# Substitutions in a minibinder against a Posidoniimonas pyrophosphokinase

## The starting interface

The starting design was a 68-residue minibinder that lay with its first and third helices against 2-amino-4-hydroxy-6-hydroxymethyldihydropteridine pyrophosphokinase from Posidoniimonas. All structures were computed, so every effect on binding is a prediction rather than a measurement.

Target sequence: MPQCLLALGANLGDALSTLMQSAKAIGVLPGVRLQRVSRLIESAPVGGPADQPRFTNGAATIETELPPHELLHALHEVEQRFGRQRRDRWEARTLDIDLLLYGDRASSENGVQTPHPRMTFRPFVMIPAAEIAGETTHPLLGRPLGELDQLRAAGANKLAVLGGPSWLVELARGCVGANGPEVVTNFDPDALPPRLSVINDNPAPLIGAGPTLWTPEDAPHDALRQDLTAAIQCVWPGLG

Starting binder: MQSELYRFAFETLLSQAEALDSSSYPEFKEEAEKILEELADEAITEEEIDEASERFYALLDAFLAENR

Here is the predicted structure of the unmutated complex.
């Protein structure tokens, strides 16, 4: 049975109760067995409306016999039961469940994308994930999750933009500014990896990298800008 | 509360372990319930919560290894 890694998040009202109930609901899904849950942490929102409440985040590991798309569907049904039952538009109860890893498989079919293309640089994902699955190898980066979590701060103070159009490199330079990291277009895979690498391509194995954002070549420019800006904020939260 | 999350999750893990119908479940349950009582203490510290959760997972891992 493949082991899967989930990210859990809730950002309103009774977030603790929502996360507790979601872990139970996941653990009783047919073909799913709960293994571990992490501590919860609070985080500032990244992106979205400026007046959003703080998020409460955690991680869980499960075993499953469900194929990836069926698992994702079941997880979405749990989300709707606990997070999408919005009775009051002022204080929406939002439960987010992300499928981060499905065993050691890489998949980008039927709405499933594992490894999750935005997991490795997000502290609210990686801190809880590393607690319960720190020795698990990221199947595209070949590094333990615990190491990836450390490299977000301990990596070389660089932002690597690998591939993609020159305007993306210039956008990255603009985002980090004069006091930010050096923006590079390559790095030595035998050296300390950059704290963030951005690849304007589909997910594929990446030798020598640390935290990585994959963004498809065909993504709209606004989506690329949003993803890049959010990733930079996760790795360099003091840049303004 | 971290202790409340762990208590809720650990009760789910106990239910899953009970479903294996192992002869070693009563001893596992007895030890696991002591940990749940520690987590229910309102005075429990964050360090004690971490230690209790590590003990619970080690106990569960040992039980599952006997029943694979």
């Amino acid at each position: 049975m493949p082991q899967c890694l989930l990210a859990l998040g809730a950002n309103l009202g009774d977030a603790l109760s929502t996360l507790m109930q979601s872990a139970k609901a996941i653990g009783v899904l047919p073909g799913v067995r709960l293994q571990r849950v992490s501590r919860l942490i609070e985080s500032a929102p990244v992106g979205g409306p400026a007046d959003q409440p703080r998020f409460t985040n955690g991680a869980a590991t499960i075993e499953t016999e469900l194929p990836p798309h069926e698992l994702l569907h079941a997880l979405h049904e749990v989300e709707q039961r606990f997070g999408r039952q919005r009775r009051d538009r002022w204080e929406a109860r939002t439960l987010d469940i992300d499928l981060l890893l499905y065993g050691d498989r890489a998949s980008s079919e039927n709405g499933v994308q594992t490894p999750h293309p935005r997991m490795t640089f997000r502290p609210f994902v990686m801190i809880p994930a590393a607690e319960i699955a720190g020795e698990t190898t990221h199947p595209l980066l070949g590094r333990p999750l615990g190491e990836l979590d450390q490299l977000r701060a301990a990596g070389a103070n660089k932002l690597a933009v690998l591939g993609g159009p020159s305007w993306l490199v210039e956008l990255a330079r603009g985002c980090v500014g004069a006091n930010g990291p050096e923006v590079v277009t390559n790095f030595d895979p035998d050296a300390l990896p950059p704290r963030l690498s951005v690849i304007n391509d589909n997910p594929a194995p990446l030798i020598g990298a640390g935290p990585t954002l994959w963004t498809p070549e065909d993504a709209p420019h606004d989506a690329l800008r949003q993803d890049l800006t959010a990733a930079i904020q996760c790795v360099w939260p003091g840049l303004g | 509360m971290q202790s409340e999350l762990y208590r809720f999750a650990f009760e789910t893990l106990l239910s899953q372990a009970e479903a294996l119908d192992s002869s070693s479940y009563p001893e596992f349950k007895e030890e696991a319930e002591k940990i749940l009582e520690e987590l229910a203490d309102e005075a429990i510290t964050e360090e004690e919560i971490d230690e209790a959760s590590e003990r619970f997972y080690a106990l569960l891992d040992a039980f599952l290894a006997e029943n694979r």

Along binder helix 1, Glu4, Leu5 and Phe8 gathered around target Met20, Ala9 met target Val37, and Thr12 and Leu13 rested on target Leu34. Gln2, Tyr6 and Gln16 hydrogen-bonded to the target backbone at Leu40, Arg39 and Leu34, respectively. From helix 3, Glu46 and Asp50 formed salt bridges with target Arg39, Asp61 paired with target Arg36, and Tyr57 bonded to the backbone of target Val37.

Each round altered the incumbent, the best binder found up to that point.

## Helix 1 and the target backbone

Round 1 put tryptophan in place of Gln2 and gave a predicted loss. Glutamine had packed against target Arg39 and Leu40 and bonded to the Leu40 backbone. The indole only grazed both residues, so its bulk apparently made up for neither the packing nor the bond.

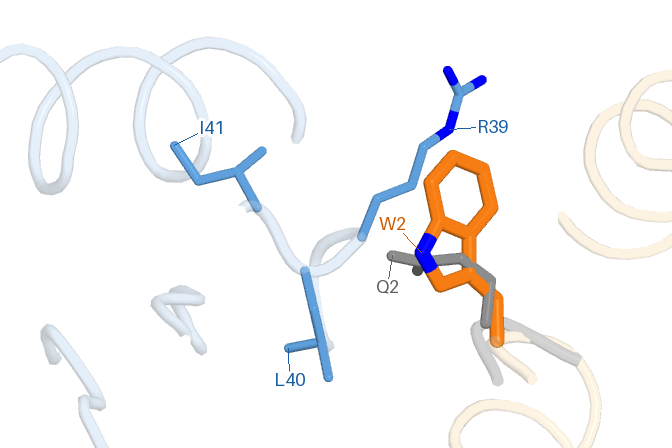
Tryptophan (orange) in place of Gln2 (gray), with target Arg39, Leu40 and Ile41 in blue. These views use one predicted model apiece and draw its polar contacts as dashes; the text follows the consensus of the predictions, so the two can differ.

In round 2, histidine in place of Tyr6 and tryptophan in place of Thr12 brought a large predicted loss. Tyr6 had bonded to target Glu131 and the Arg39 backbone, while Thr12 had sat against target Gly27 and Leu34. The variant could not be placed reliably, and neither substitution could be singled out.

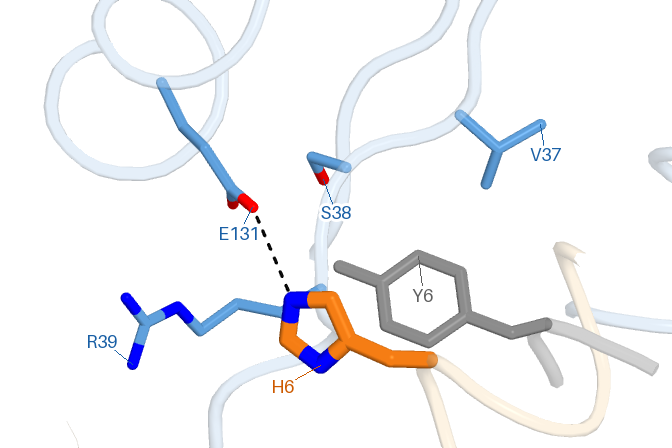
Histidine in place of Tyr6, near target Val37, Ser38, Arg39 and Glu131.

Glycine in place of Leu5, in round 3, left predicted binding about level. Leucine's packing on target Met20 and Leu40 vanished, and the binder took a different pose in which glycine brushed target Gln35. The result thus said little about leucine's value in the original pose, and the incumbent stayed.

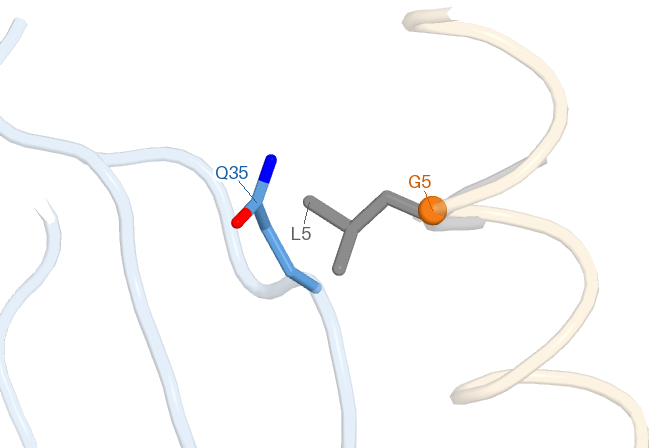
Glycine in place of Leu5 near target Gln35, with the old binder laid onto the new pose.

Round 4 tried glutamine in place of Leu13, at a predicted loss. Leucine had packed against target Leu34 and Gln35; glutamine bonded to both backbones but packed only on Leu34. Binder Tyr6 also lost its backbone bond, and Thr12 its contact with target Leu34. The new polar contacts seemingly did not repay these disruptions.

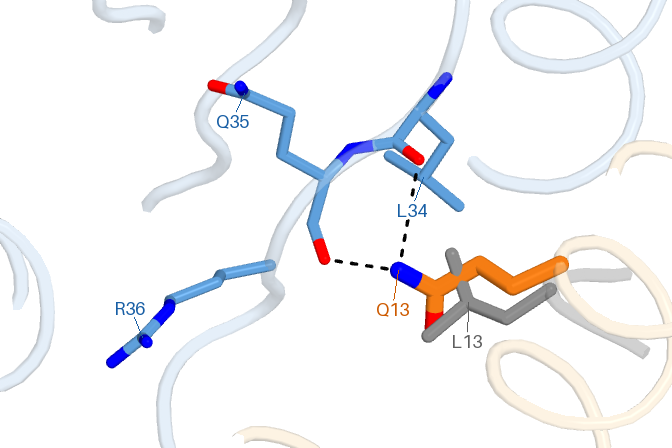
Glutamine in place of Leu13, beside target Leu34, Gln35 and Arg36.

With methionine in place of Gln2, round 5 produced a large predicted loss. No dependable pose emerged. Methionine resembles glutamine in size but lacks its amide, which suggested, as tryptophan had, that the bond to the target Leu40 backbone mattered.

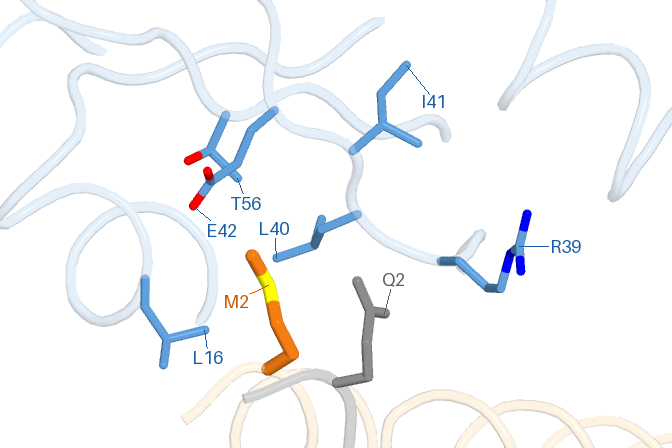
Methionine in place of Gln2, with target Leu16, Arg39, Leu40, Ile41, Glu42 and Thr56.

## The middle of helix 1

Round 6 introduced methionine in place of Ala9, and the predicted loss was large. Alanine's methyl group had rested on target Val37. The variant's placement was too uncertain to interpret, but a long side chain plausibly lacked room there.

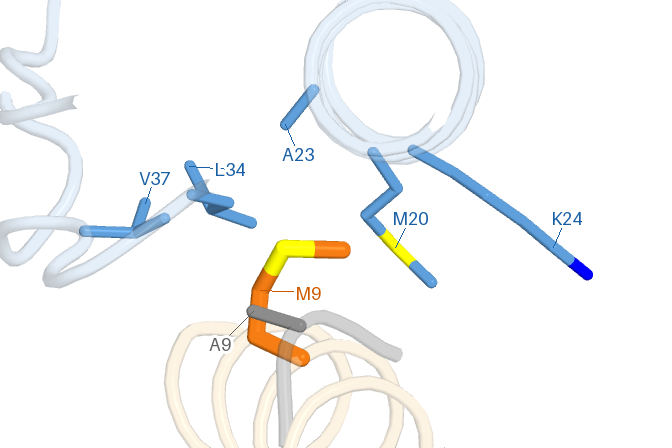
Methionine in place of Ala9, among target Met20, Ala23, Lys24, Leu34 and Val37.

Valine in place of Thr12 yielded a predicted gain in round 7 and was carried forward. It kept threonine's contacts with target Gly27 and Leu34 and added packing on Lys24. Exchanging a hydroxyl for a methyl, with little change in shape, probably suited this largely nonpolar patch.

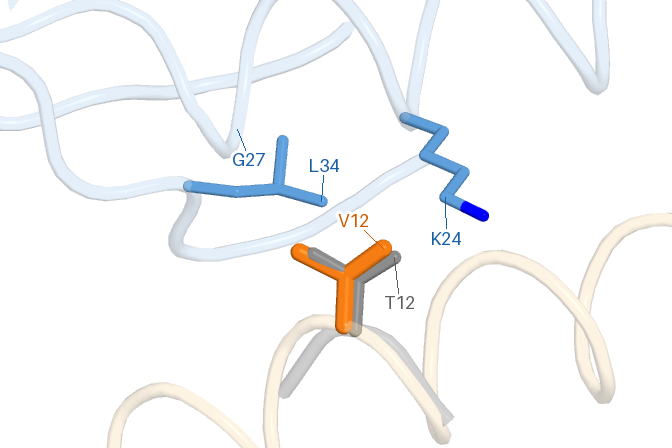
Valine in place of Thr12, with target Lys24, Gly27 and Leu34.

In round 8, valine in place of Ala9 gave a predicted gain and entered the incumbent. Both side chains packed on target Val37. Elsewhere, Gln2 stopped packing on target Leu40, and Leu5 on target Met20 and Val37. Valine may have filled the space better, but the contacts did not explain the gain.

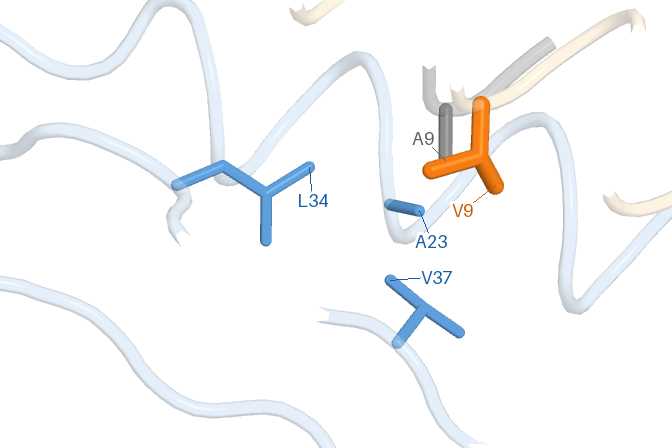
Valine in place of Ala9, near target Ala23, Leu34 and Val37.

## The binder face around target Met20 and Gly27

Round 9 placed threonine in place of Leu5, for a large predicted loss. Leucine had touched target Leu40, whereas threonine met target Met20 in a shifted pose. Gln2 lost its backbone bond, and Glu4 left target Leu16 and Met20. Since glycine had been tolerated in an earlier design, this particular shift may have mattered more than the smaller side chain itself.

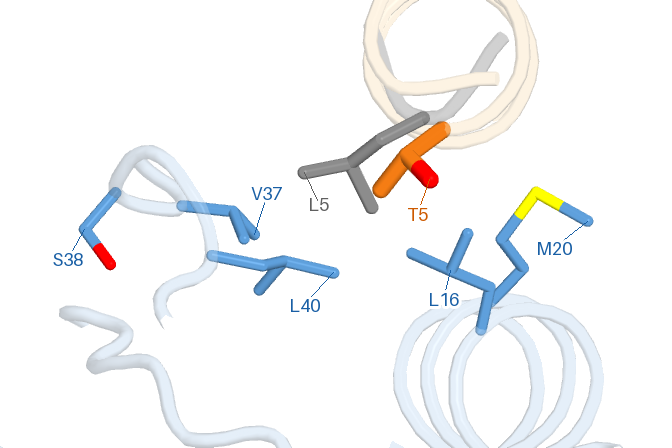
Threonine in place of Leu5, with target Leu16, Met20, Val37, Ser38 and Leu40.

Methionine in place of Glu4 and glutamine in place of Phe8 together caused a large predicted loss in round 10. The original pair had covered target Leu16, Met20, Gln21 and Lys24. In a different pose, binder Met4 found no stable partner, and Gln8 lay on target Arg36 and bonded to the Val37 backbone. Either substitution could have driven the move.

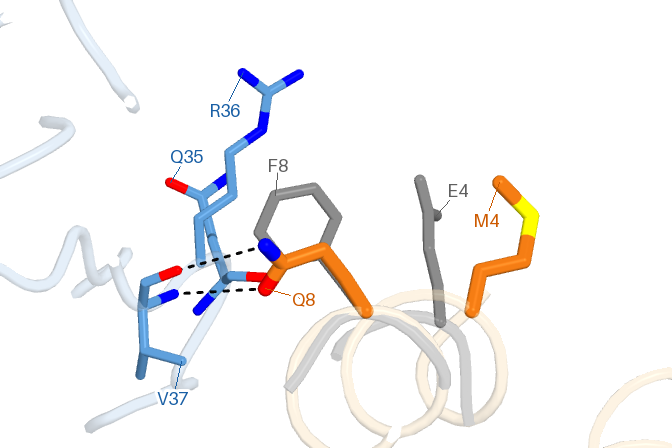
Glutamine in place of Phe8 and methionine in place of Glu4, with target Gln35, Arg36 and Val37 and the old binder laid onto the new pose.

Round 11 combined valine in place of Phe8 with glutamine in place of Val12, and a predicted loss followed. Val8 kept target Met20 but gave up Gln21 and Lys24. Position 12 traded packing on target Lys24 for packing and a backbone bond at Gly27. Uncovering the lysine's aliphatic stem may have contributed, though the two effects could not be separated.

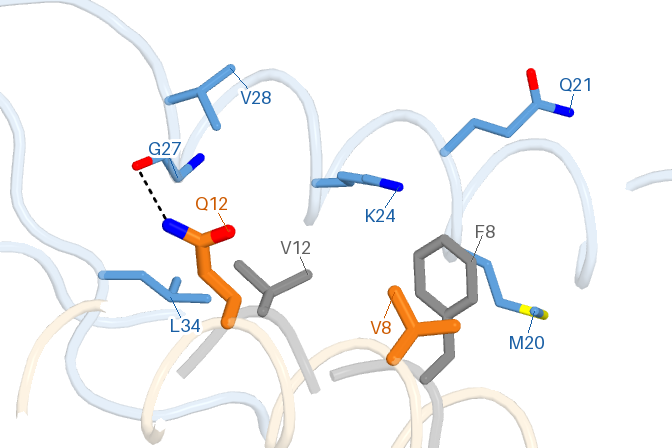
Glutamine in place of Val12 and valine in place of Phe8, with target Met20, Gln21, Lys24, Gly27, Val28 and Leu34.

Round 12 paired glycine in place of Met1 with valine in place of Phe8, giving a predicted gain; both were kept. Methionine had packed on target Leu16 and Leu40, while glycine scarcely reached Leu16. Val8 held target Met20 and Lys24 without Gln21. Glu4 lost its packing, but Leu5 regained target Met20 and Val12 regained target Gly27 and Leu34. Smaller side chains may have let the helix seat better, and the contrast cast suspicion on Gln12 in round 11.

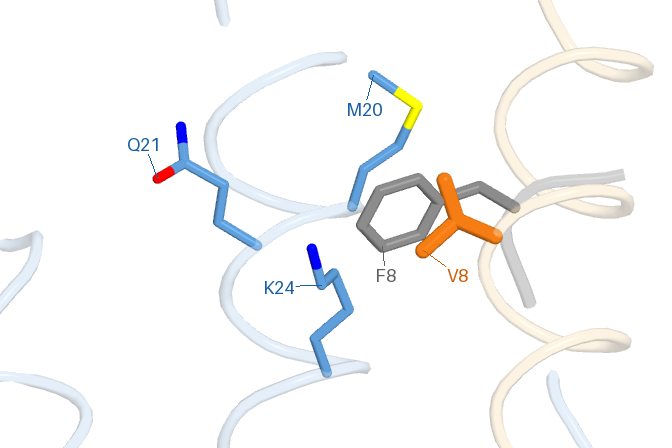
Valine in place of Phe8, facing target Met20, Gln21 and Lys24.

In round 13, serine in place of Gln2 and histidine in place of Val12 led to a large predicted loss. Serine, probably too short, lost glutamine's hold on target Arg39 and Leu40. Histidine kept target Gly27 and Leu34 and bonded to the Gly27 backbone, but left Lys24, while binder Val8 came off target Met20. Neither substitution was tested alone.

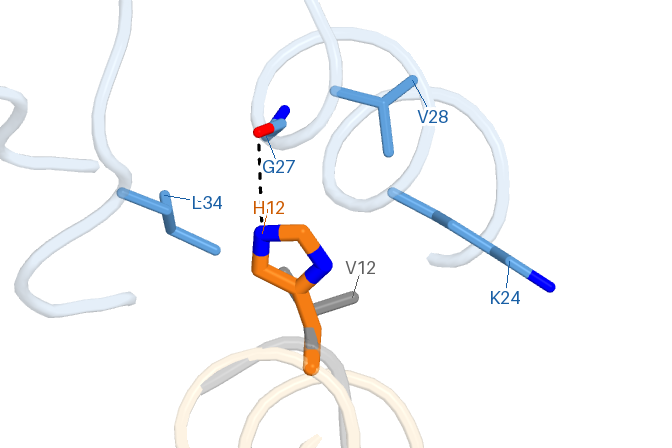
Histidine in place of Val12, beside target Lys24, Gly27, Val28 and Leu34.

## Positions outside the contact surface

Valine in place of Ile49 made no appreciable predicted difference in round 14 and was not adopted. Neither side chain at this helix 3 position held a steady contact with the target.

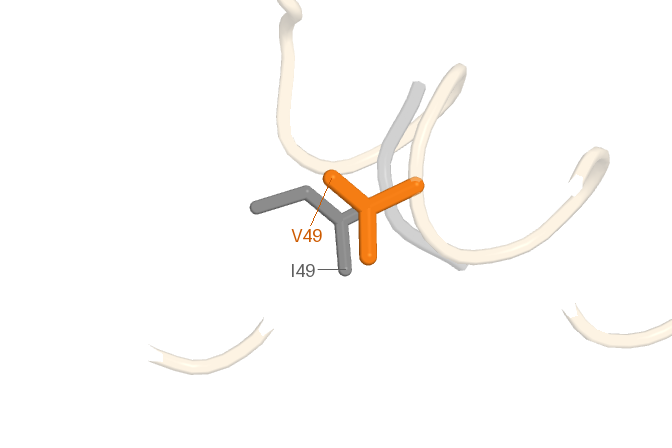
Valine in place of Ile49, with no target residue near enough to draw.

Round 15, with aspartate in place of Ser23, was neutral in the prediction. This loop position made no lasting target contact before or after, so the added charge presumably had no partner there. Serine was retained.

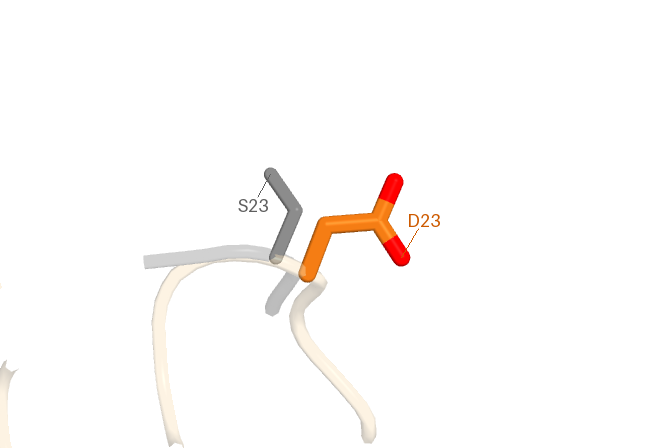
Aspartate in place of Ser23, with no target residue within drawing range.

## The helix 1 core and the end of helix 3

Round 16 restored alanine in place of Val9, and predicted binding was essentially unchanged. Alanine still met target Val37, while Gln2 gained a bond to the target Ser38 backbone, Glu4 reached target Met20 and Tyr6 reached target Val37. Valine stayed, although its earlier advantage appeared to depend on the surrounding sequence.

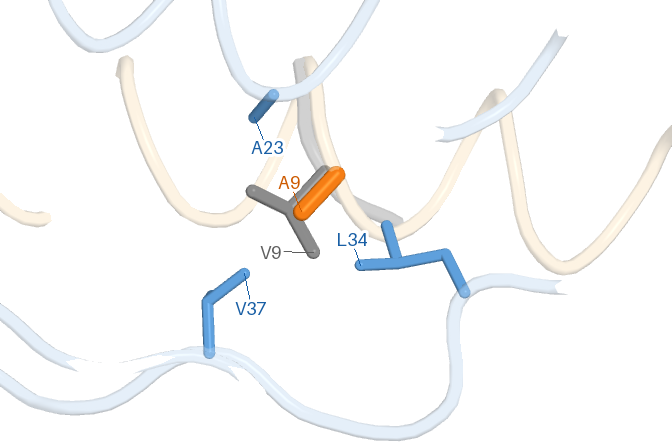
Alanine in place of Val9, near target Ala23, Leu34 and Val37.

Phenylalanine in place of Val8, with arginine in place of Leu64, produced a predicted loss in round 17. The ring recovered target Gln21, but Val12 lost target Gly27 and Leu34, and Leu13 lost target Gln35. Where leucine had only skimmed target Arg33, arginine packed against it and bonded to the target Leu34 backbone. Repulsion between the arginines, poorer seating of helix 1, or both could have been responsible.

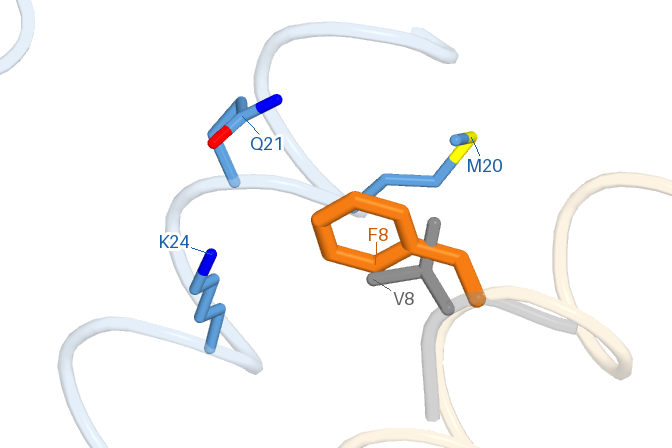
Phenylalanine in place of Val8, facing target Met20, Gln21 and Lys24.

In round 18, methionine in place of Leu64 gave neither a predicted gain nor a loss. Both uncharged side chains made only glancing contact with target Arg33, and the incumbent stood.

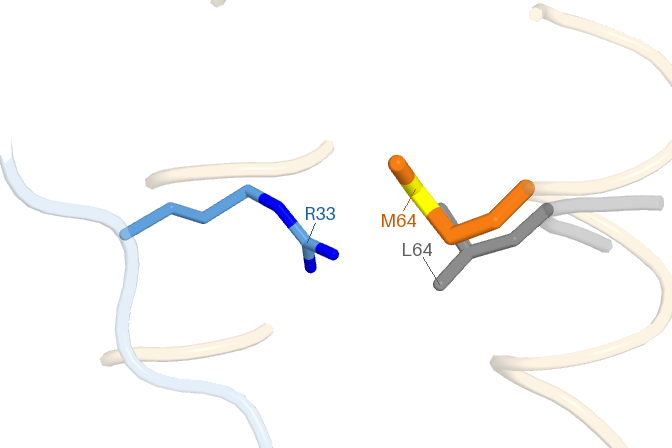
Methionine in place of Leu64, beside target Arg33.

## The whole interface

The best design came from round 12, with glycine in place of Met1 and valine in place of each of Phe8, Ala9 and Thr12. It showed a large predicted gain over the start and a confidently modeled interface.

Final binder: GQSELYRVVFEVLLSQAEALDSSSYPEFKEEAEKILEELADEAITEEEIDEASERFYALLDAFLAENR

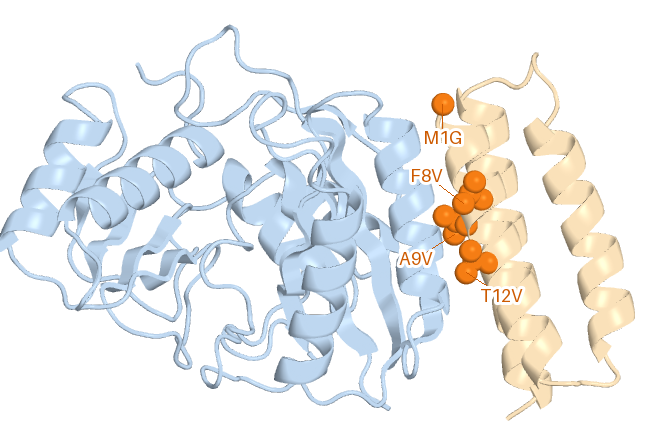
The final complex, with the target pale blue, the binder pale orange and the side chains that differ from the start as orange spheres.

The predictions favored compact nonpolar side chains on helix 1, set against target Met20, Lys24, Gly27, Leu34 and Val37. Valine suited binder position 12, either valine or alanine served at 9, and leucine remained at 5 and 13. Valine at 8 was favored in combination with Gly1 and Val12. Glutamines at 2 and 16 flanked this stripe with hydrogen bonds to the target backbone. On helix 3, Asp50 paired with target Arg39, and Tyr57 packed on target Arg36 and bonded to the Val37 backbone. Of these polar anchors only Gln2 was varied, and every design lacking it showed a predicted loss.

The predictions also disfavored methionine at 9, threonine at 5 and glutamine at 13. On the weaker evidence of paired substitutions, they argued against larger residues at 12, histidine at 6, glutamine at 8 and a positive charge beside target Arg33. New hydrogen bonds brought no predicted gain when they came at the expense of nonpolar packing.